# A helical minibinder against PTS glucose transporter subunit IIA

The target was PTS glucose transporter subunit IIA from Actinomycetes, possibly a single domain of it: MTVRVTAPLAGRVAPLSTVPDSVFAEQMLGSGVAIEPAAGRLDVVAPIPGSIAKLHPHAFVVVGDDGAGVLVHLGIDTVELGGTAFEVHAAEGDAVAAGDTVVTMDADVVRERGLPAVCPVVLMESEPDGTAEHAAGEVRPGDPLFTWDG

The starting design was a 91-residue minibinder: QSKELKKELKKDKDDKDFFEELRKTIEKYLFLLSIIIALVERHEERIKKAKDEKDKKKFKERYKRYLKRLEQLEEKVKDIAKLMKEFDKAQ

The two are predicted to dock like this:
Amino acid sequence: MTVRVTAPLAGRVAPLSTVPDSVFAEQMLGSGVAIEPAAGRLDVVAPIPGSIAKLHPHAFVVVGDDGAGVLVHLGIDTVELGGTAFEVHAAEGDAVAAGDTVVTMDADVVRERGLPAVCPVVLMESEPDGTAEHAAGEVRPGDPLFTWDG
Amino acid sequence: QSKELKKELKKDKDDKDFFEELRKTIEKYLFLLSIIIALVERHEERIKKAKDEKDKKKFKERYKRYLKRLEQLEEKVKDIAKLMKEFDKAQ
């Protein structure tokens, strides 16, 4: 079954290898892409249908019915912000459809604090380089982002 | 562990800045570990509930990959903890 991951936020797609954190750049948590977010306040939406397995202001995991876990991590080192740049709109255990808002991110605040705003989006079950059909250029929430053949 | 870290952070400004960066790094990895642990637990349940041998084999392969990722992150935490102990000894 092919898992189809959609963009959780607006921005410009970049390879994971460009993320300034070796955990993501070396694909230790799986394959996928990153998104350099658009300016301002952004809705961050569920990238697949499923349930919210983990939820923090700066990161969440949605697990689909087939067990695929997609991690959306908002910025790098953004746990340091203590939630300041983020508003949470969901709870752990919530059922979600793709496109349901989970968090609001203020990317301008992240950048003003001197932290990288880039957002890794990874399929945690995938092997390194195990995802395909990577979007390029600009994306909006709900646009196709990448696929994984589970 | 926190009392020993506190002593190191009172040493001087440069040591304080270095320990603060180590503390931030370990918090990051512990958060990521908590996510992977939750997914490992979910896959344990999937293996137990799987009735199709094809699905069960698929879930076992995924479970093994999650365990490998867990081990890799645990090694990073272990490396950081060792570095913090070395700075404590330098006092």

The site combined a strand surface, including target His56, Val61 and Val63, with a nonpolar patch formed by Val23, Met28, Leu29 and Met124. Acidic loops bordered it, with Asp21, Asp77 and Glu80 at one end and Asp65, Asp66, Glu125 and Glu127 at the other. Binder helices 1 and 2 lay across this surface.

All structures and binding effects here were model predictions, and experiments might show otherwise. Each step made one substitution in the template, the best design up to that point.

## The Glu125 loop

Step 1 made R65M in helix 2, which was predicted to leave the binder about as able to bind the target as before. Binder Arg65 had hydrogen-bonded to the backbone of target Glu125. Methionine could not donate that bond and instead lay along Glu125, Ser126 and Glu127, while binder Arg69 gained contact with target Leu29. The hydrogen bond was apparently replaceable. The starting design remained the template.

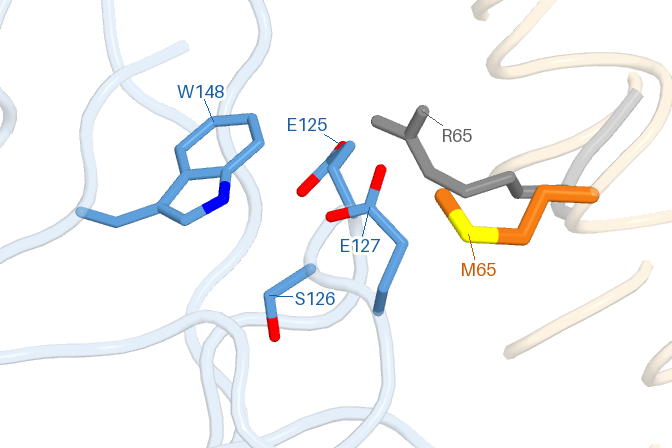
R65M beside target Glu125, Ser126, Glu127 and Trp148, with the old side chain in gray, the new one in orange and target residues in blue. Each close-up shows one of several predicted models, with close polar atoms joined by dashes; the description keeps to bonds found in a majority of the models.

In step 2, with R65K, predicted affinity stayed about level with the template. Lysine also gave up the backbone bond to target Glu125, but formed a salt bridge with Glu127. Exposed ion pairs often barely repay the cost of displacing water, which may explain why lysine fared much like methionine. It was not kept.

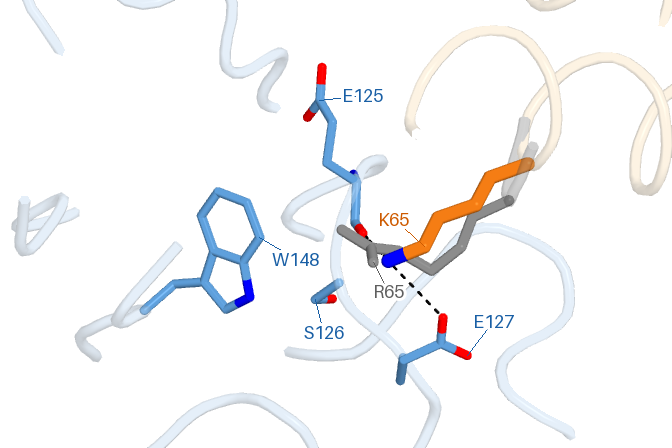
R65K beside target Glu125, Ser126, Glu127 and Trp148.

Step 3, H43K in helix 1, was judged inconsequential for modelled binding. Binder His43 had rested against target Glu125. Lysine preserved that contact, added a salt bridge to it and hydrogen-bonded to the backbone of Gly67. Elsewhere, binder Arg42 reached target Ala53, Arg65 paired with Glu127, and Arg69 met Leu29. These additions brought no clear advantage, suggesting that the acidic rim offered little reward for extra charge. His43 stayed.

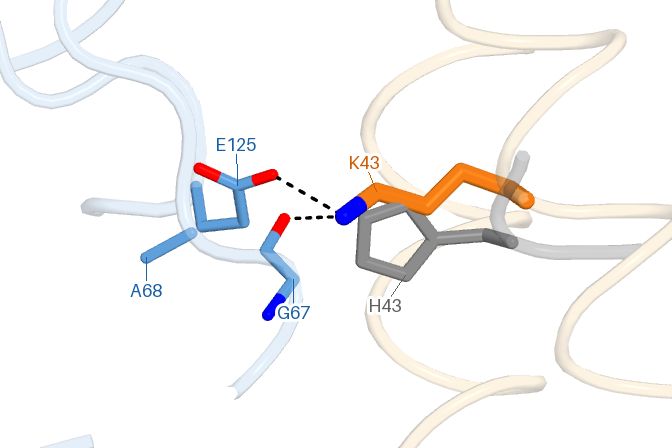
H43K with target Gly67, Ala68 and Glu125.

## The two ends of the interface

In step 4, the binder bearing K28P was expected to engage the target about as tightly as the template did. Lys28, in helix 1, had formed salt bridges with target Asp21 and Asp77. Proline lost both and leaned on Val79, while binder Leu32 gained contact with target Phe24. Since proline usually strains a helix, this tolerance hinted that the salt bridges were worth little, or that the new nonpolar contacts compensated. Proline was not adopted.

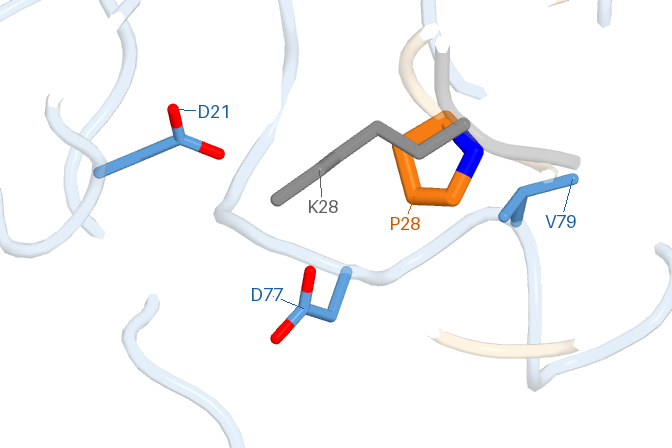
K28P with target Asp21, Asp77 and Val79.

The K58A variant of step 5 looked, in the model, like neither a better nor a worse binder. Lys58, in helix 2, had only grazed target Gly150, and alanine made no persistent contact. Binder Arg69 again met target Leu29. Position 58 seemed too peripheral to matter, and the template was unchanged.

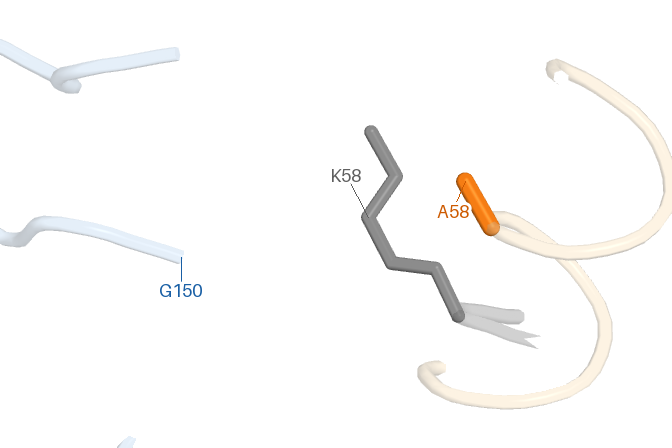
K58A near target Gly150.

For R42L in step 6, the predicted outcome was essentially no change. Binder Arg42, in helix 1, had lain against target Val63, and leucine did likewise. Binder Arg46 lost contact with target Gly67, while Arg69 gained Leu29. The hydrocarbon portion of arginine probably already supplied what Val63 needed. Arg42 was retained.

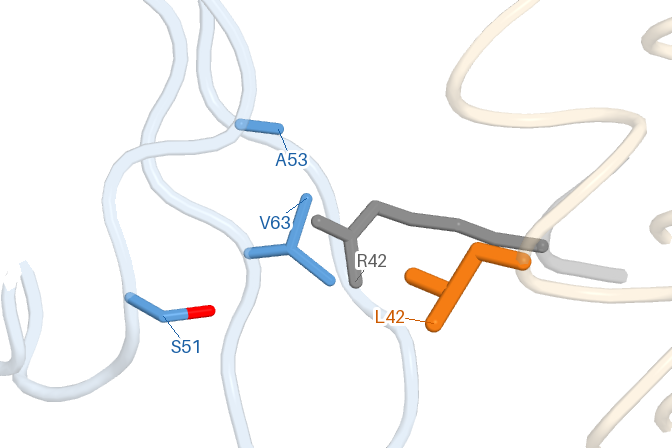
R42L with target Ser51, Ala53 and Val63.

Step 7 made K28S, which was predicted to leave the binder better able to bind the target. Serine abandoned the salt bridges to target Asp21 and Asp77 and only brushed Asp77 and Val79. Its neighbour, binder Tyr29, now lay against Asp21 and hydrogen-bonded to it, and Leu32 reached target Phe24. Proline had also allowed the Phe24 contact but had not brought the tyrosine bond. A small residue compatible with the helix may therefore have helped by giving Tyr29 access to Asp21. The K28S variant became the template.

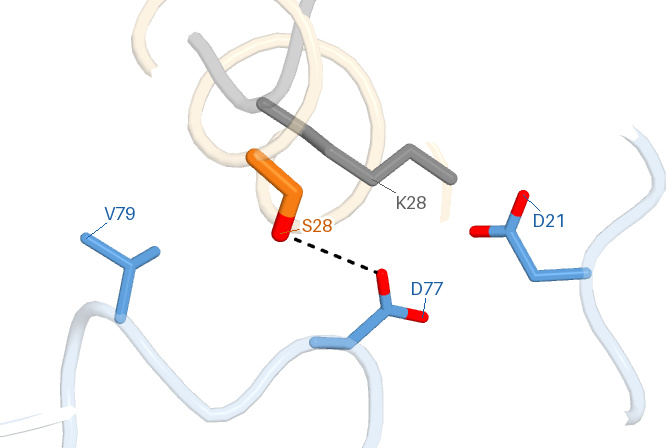
K28S with target Asp21, Asp77 and Val79.

With K76G in step 8, computed affinity fell sharply. Binder Lys76, in helix 2, had hydrogen-bonded to target Ser22 and covered Val23 and Met28; glycine held no lasting contact. Binder Leu32 and Leu73 made new contacts on that patch, but Tyr29 lost Asp21 and Tyr66 lost a bond to the Met124 backbone. Lysine seemed to serve twice, through its nonpolar stem and its polar tip, and glycine may also have loosened the helix. Lys76 stayed.

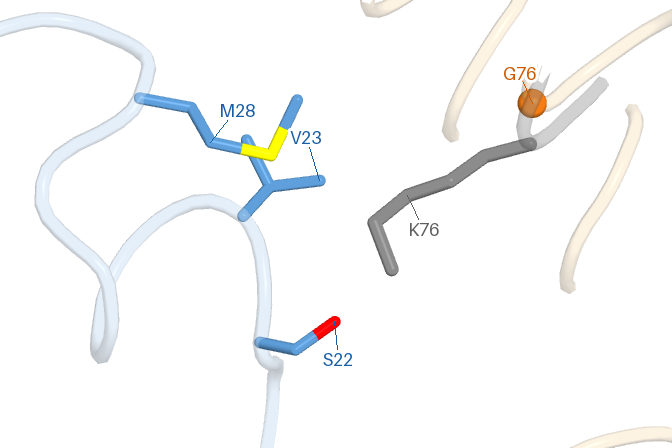
K76G with target Ser22, Val23 and Met28.

Step 9, R65I, proved inconsequential in the predictions. In this template, binder Arg65 had both bonded to the backbone of target Glu125 and formed a salt bridge with Glu127. Isoleucine merely skimmed Glu127. Binder Tyr66 lost its contacts with target Met124, while Lys24 gained one with Glu80. With methionine, lysine and isoleucine all tolerated, position 65 appeared to contribute little that was specific. The substitution was set aside.

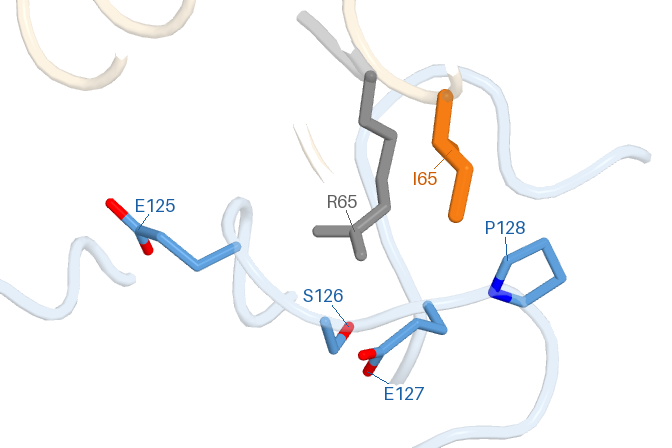
R65I beside target Glu125, Ser126, Glu127 and Pro128.

## The nonpolar patch and its acidic borders

In step 10, the binder bearing L39K was modelled as engaging the target less tightly than the template. Leu39, in helix 1, had nestled against target Met124. Lysine exchanged this for a salt bridge with Glu125, and binder Arg42 lost contact with target Val63. An ion pair at the rim was apparently poor payment for a snug nonpolar fit. Leu39 was retained.

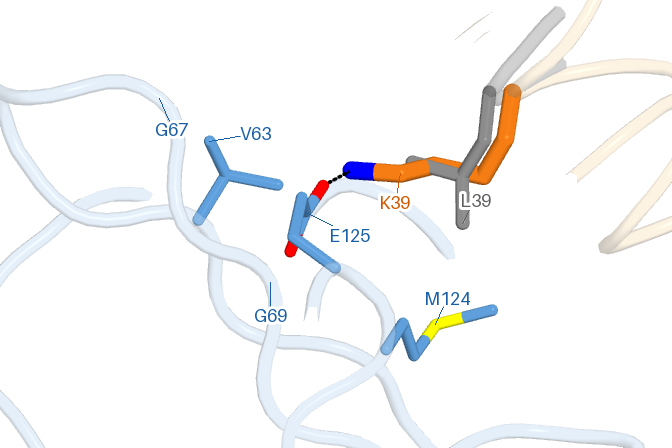
L39K among target Val63, Gly67, Gly69, Met124 and Glu125.

The S28R variant of step 11 looked like a worse binder in the model. Where binder Ser28 had made only glancing contacts, arginine lay against target Asp21 and Ile76 and restored salt bridges to Asp21 and Asp77. Binder Lys24 gained contact with target Glu80, but Tyr29 no longer rested on Asp21. Both long cations tried at position 28 thus trailed serine, possibly because they competed with the tyrosine for that aspartate. Ser28 stayed.

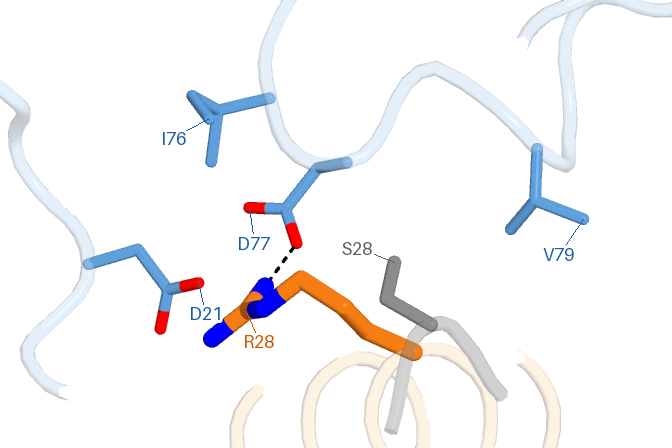
S28R with target Asp21, Ile76, Asp77 and Val79.

For Y29F in step 12, the predicted outcome was a large loss. Removing the hydroxyl from binder Tyr29, in helix 1, left the ring on target Val23 but ended both the hydrogen bond and the packing with Asp21. Binder Leu32 shifted from target Phe24 to Val23. So large an effect from one hydroxyl suggested that the bond to Asp21 helped seat this part of the helix, in keeping with steps 7 and 11. Tyr29 was kept.

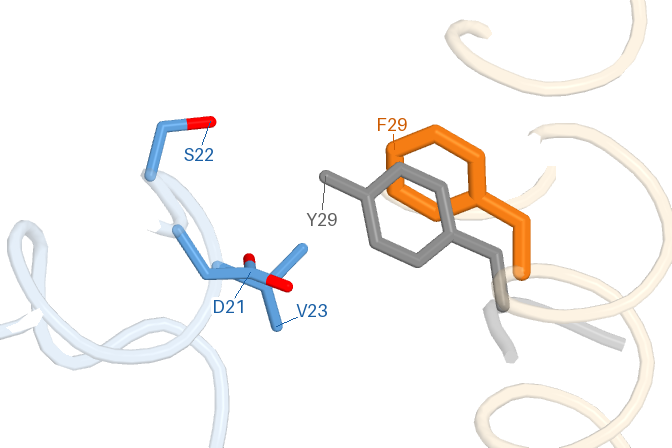
Y29F with target Asp21, Ser22 and Val23.

Step 13 made K24I, which was expected to leave the binder better able to bind the target. Lys24, in helix 1, had hovered near target Asp77, Val79, Glu80 and Leu115 without a firm contact. Isoleucine settled against Asp77. At the far end, binder Arg46 and Arg62 gained hydrogen bonds to the backbones of target Asp65 and Asp66, respectively, although Tyr66 lost its bond to the Met124 backbone. A compact, less mobile side chain may have seated the helix better despite the acidic surroundings. The K24I/K28S variant became the template.

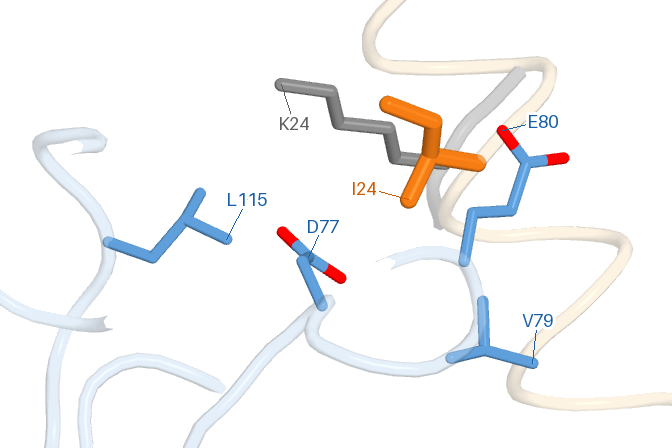
K24I with target Asp77, Val79, Glu80 and Leu115.

With L73T in step 14, predicted affinity fell steeply. Binder Leu73, in helix 2, had only lightly touched target Val23 and Met28, and threonine kept a faint contact with Met28. These direct contacts did not explain so large a loss. Threonine, polar and branched near the backbone, may have disturbed the helix or its fit against helix 1. Consistent with a wider shift, binder Tyr29, His43 and Arg46 lost packing against target Asp21, Glu125 and Gly67, respectively, though Ile24 and Arg46 gained other contacts. Leu73 stayed.

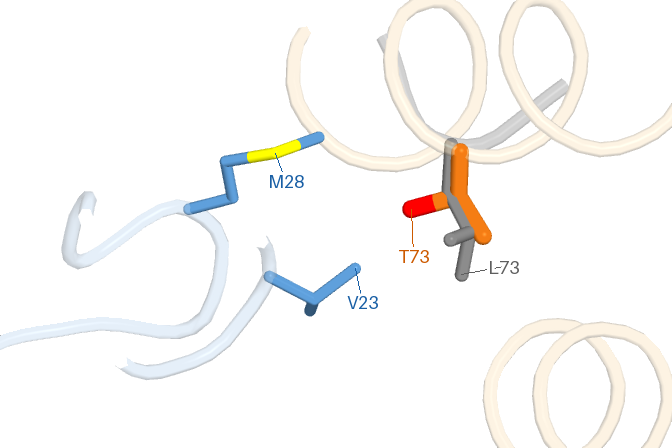
L73T with target Val23 and Met28.

## The strand surface

Step 15, F31A in helix 1, was judged beneficial for modelled binding. Binder Phe31 had spread over target His56, His58 and Ala59. Alanine kept contact only with His56, but its backbone now hydrogen-bonded to that residue. Binder Ser34 also bonded to His56, Ile35 closed against it, and Leu39 reached target Val61. Some contacts of binder His43, Arg65 and Tyr66 with the Glu125 loop were lost. The phenyl ring had probably propped the helix away from the strands, so that removing it let several neighbours fit more closely. F31A joined the template.

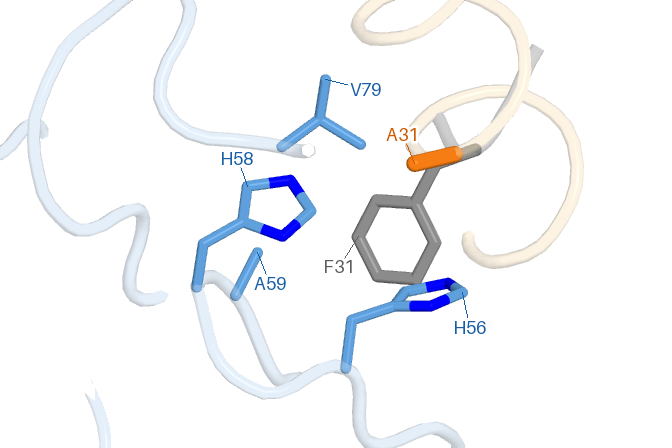
F31A with target His56, His58, Ala59 and Val79.

In step 16, the binder bearing L39Y was predicted to engage the target far less tightly than the template. Binder Leu39 had sat against target Val61 and Met124. Tyrosine left Val61, touched Val63, Gly69, Met124 and Glu125, and hydrogen-bonded to Glu125 and the backbones of Gly67 and Gly69. Binder Arg46 traded its backbone bonds with target Gly64 and Asp65 for one with Gly67, and Arg69 replaced Leu73 on target Met28. Despite its many contacts, the ring was probably too bulky or too polar for this space. Like lysine, it was rejected in favour of leucine.

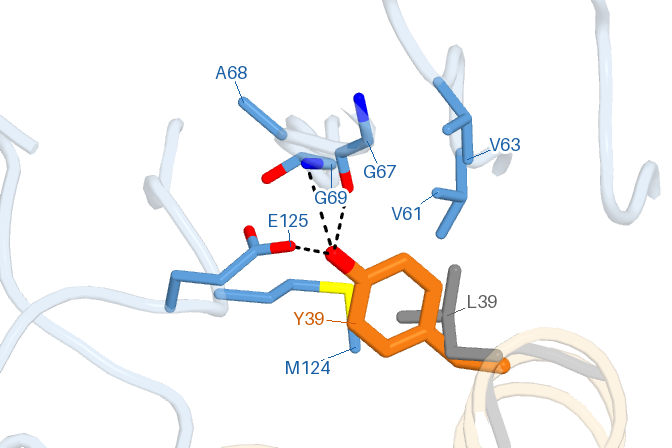
L39Y among target Val61, Val63, Gly67, Ala68, Gly69, Met124 and Glu125.

## What the target wanted from a binder

The best design carried K24I/K28S/F31A: QSKELKKELKKDKDDKDFFEELRITIESYLALLSIIIALVERHEERIKKAKDEKDKKKFKERYKRYLKRLEQLEEKVKDIAKLMKEFDKAQ

It was predicted to bind far better than the starting design, and its interface was modelled with confidence.

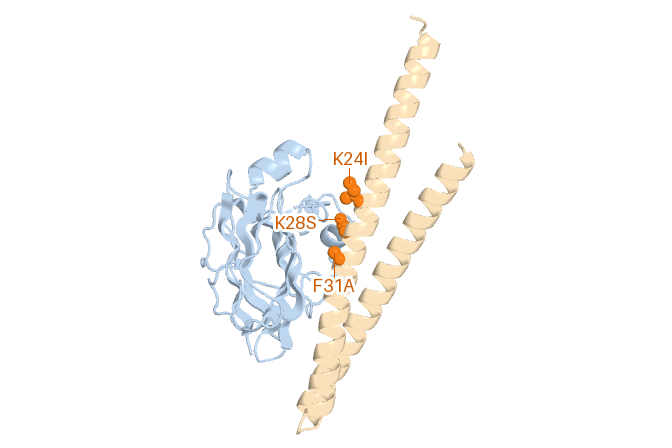
The final complex, with the target in pale blue, the binder in pale orange and the side chains that differ from the start as orange spheres.

The predictions favoured a closely seated helix 1 with an aliphatic centre. Binder Leu39 suited target Val61 and Met124, and Leu32, Ile35 and Ile36, though never varied, covered the adjoining surface. Small residues were preferred on either side of Tyr29: serine at position 28, which seemed to leave the tyrosine hydroxyl free to bond with target Asp21, and alanine at 31, which appeared to let the helix approach His56. Isoleucine was favoured over lysine at 24. On helix 2, the predictions favoured keeping Leu73 beside target Met28, and Lys76 with its stem over Val23 and Met28 and its tip at Ser22.

Binder positions 42, 43, 58 and 65 accepted the replacements tried, and added salt bridges to the acidic rim never brought a predicted gain. The predictions argued against long cations at 28, loss of the hydroxyl at 29, a phenyl ring at 31, lysine or tyrosine at 39, threonine at 73 and glycine at 76.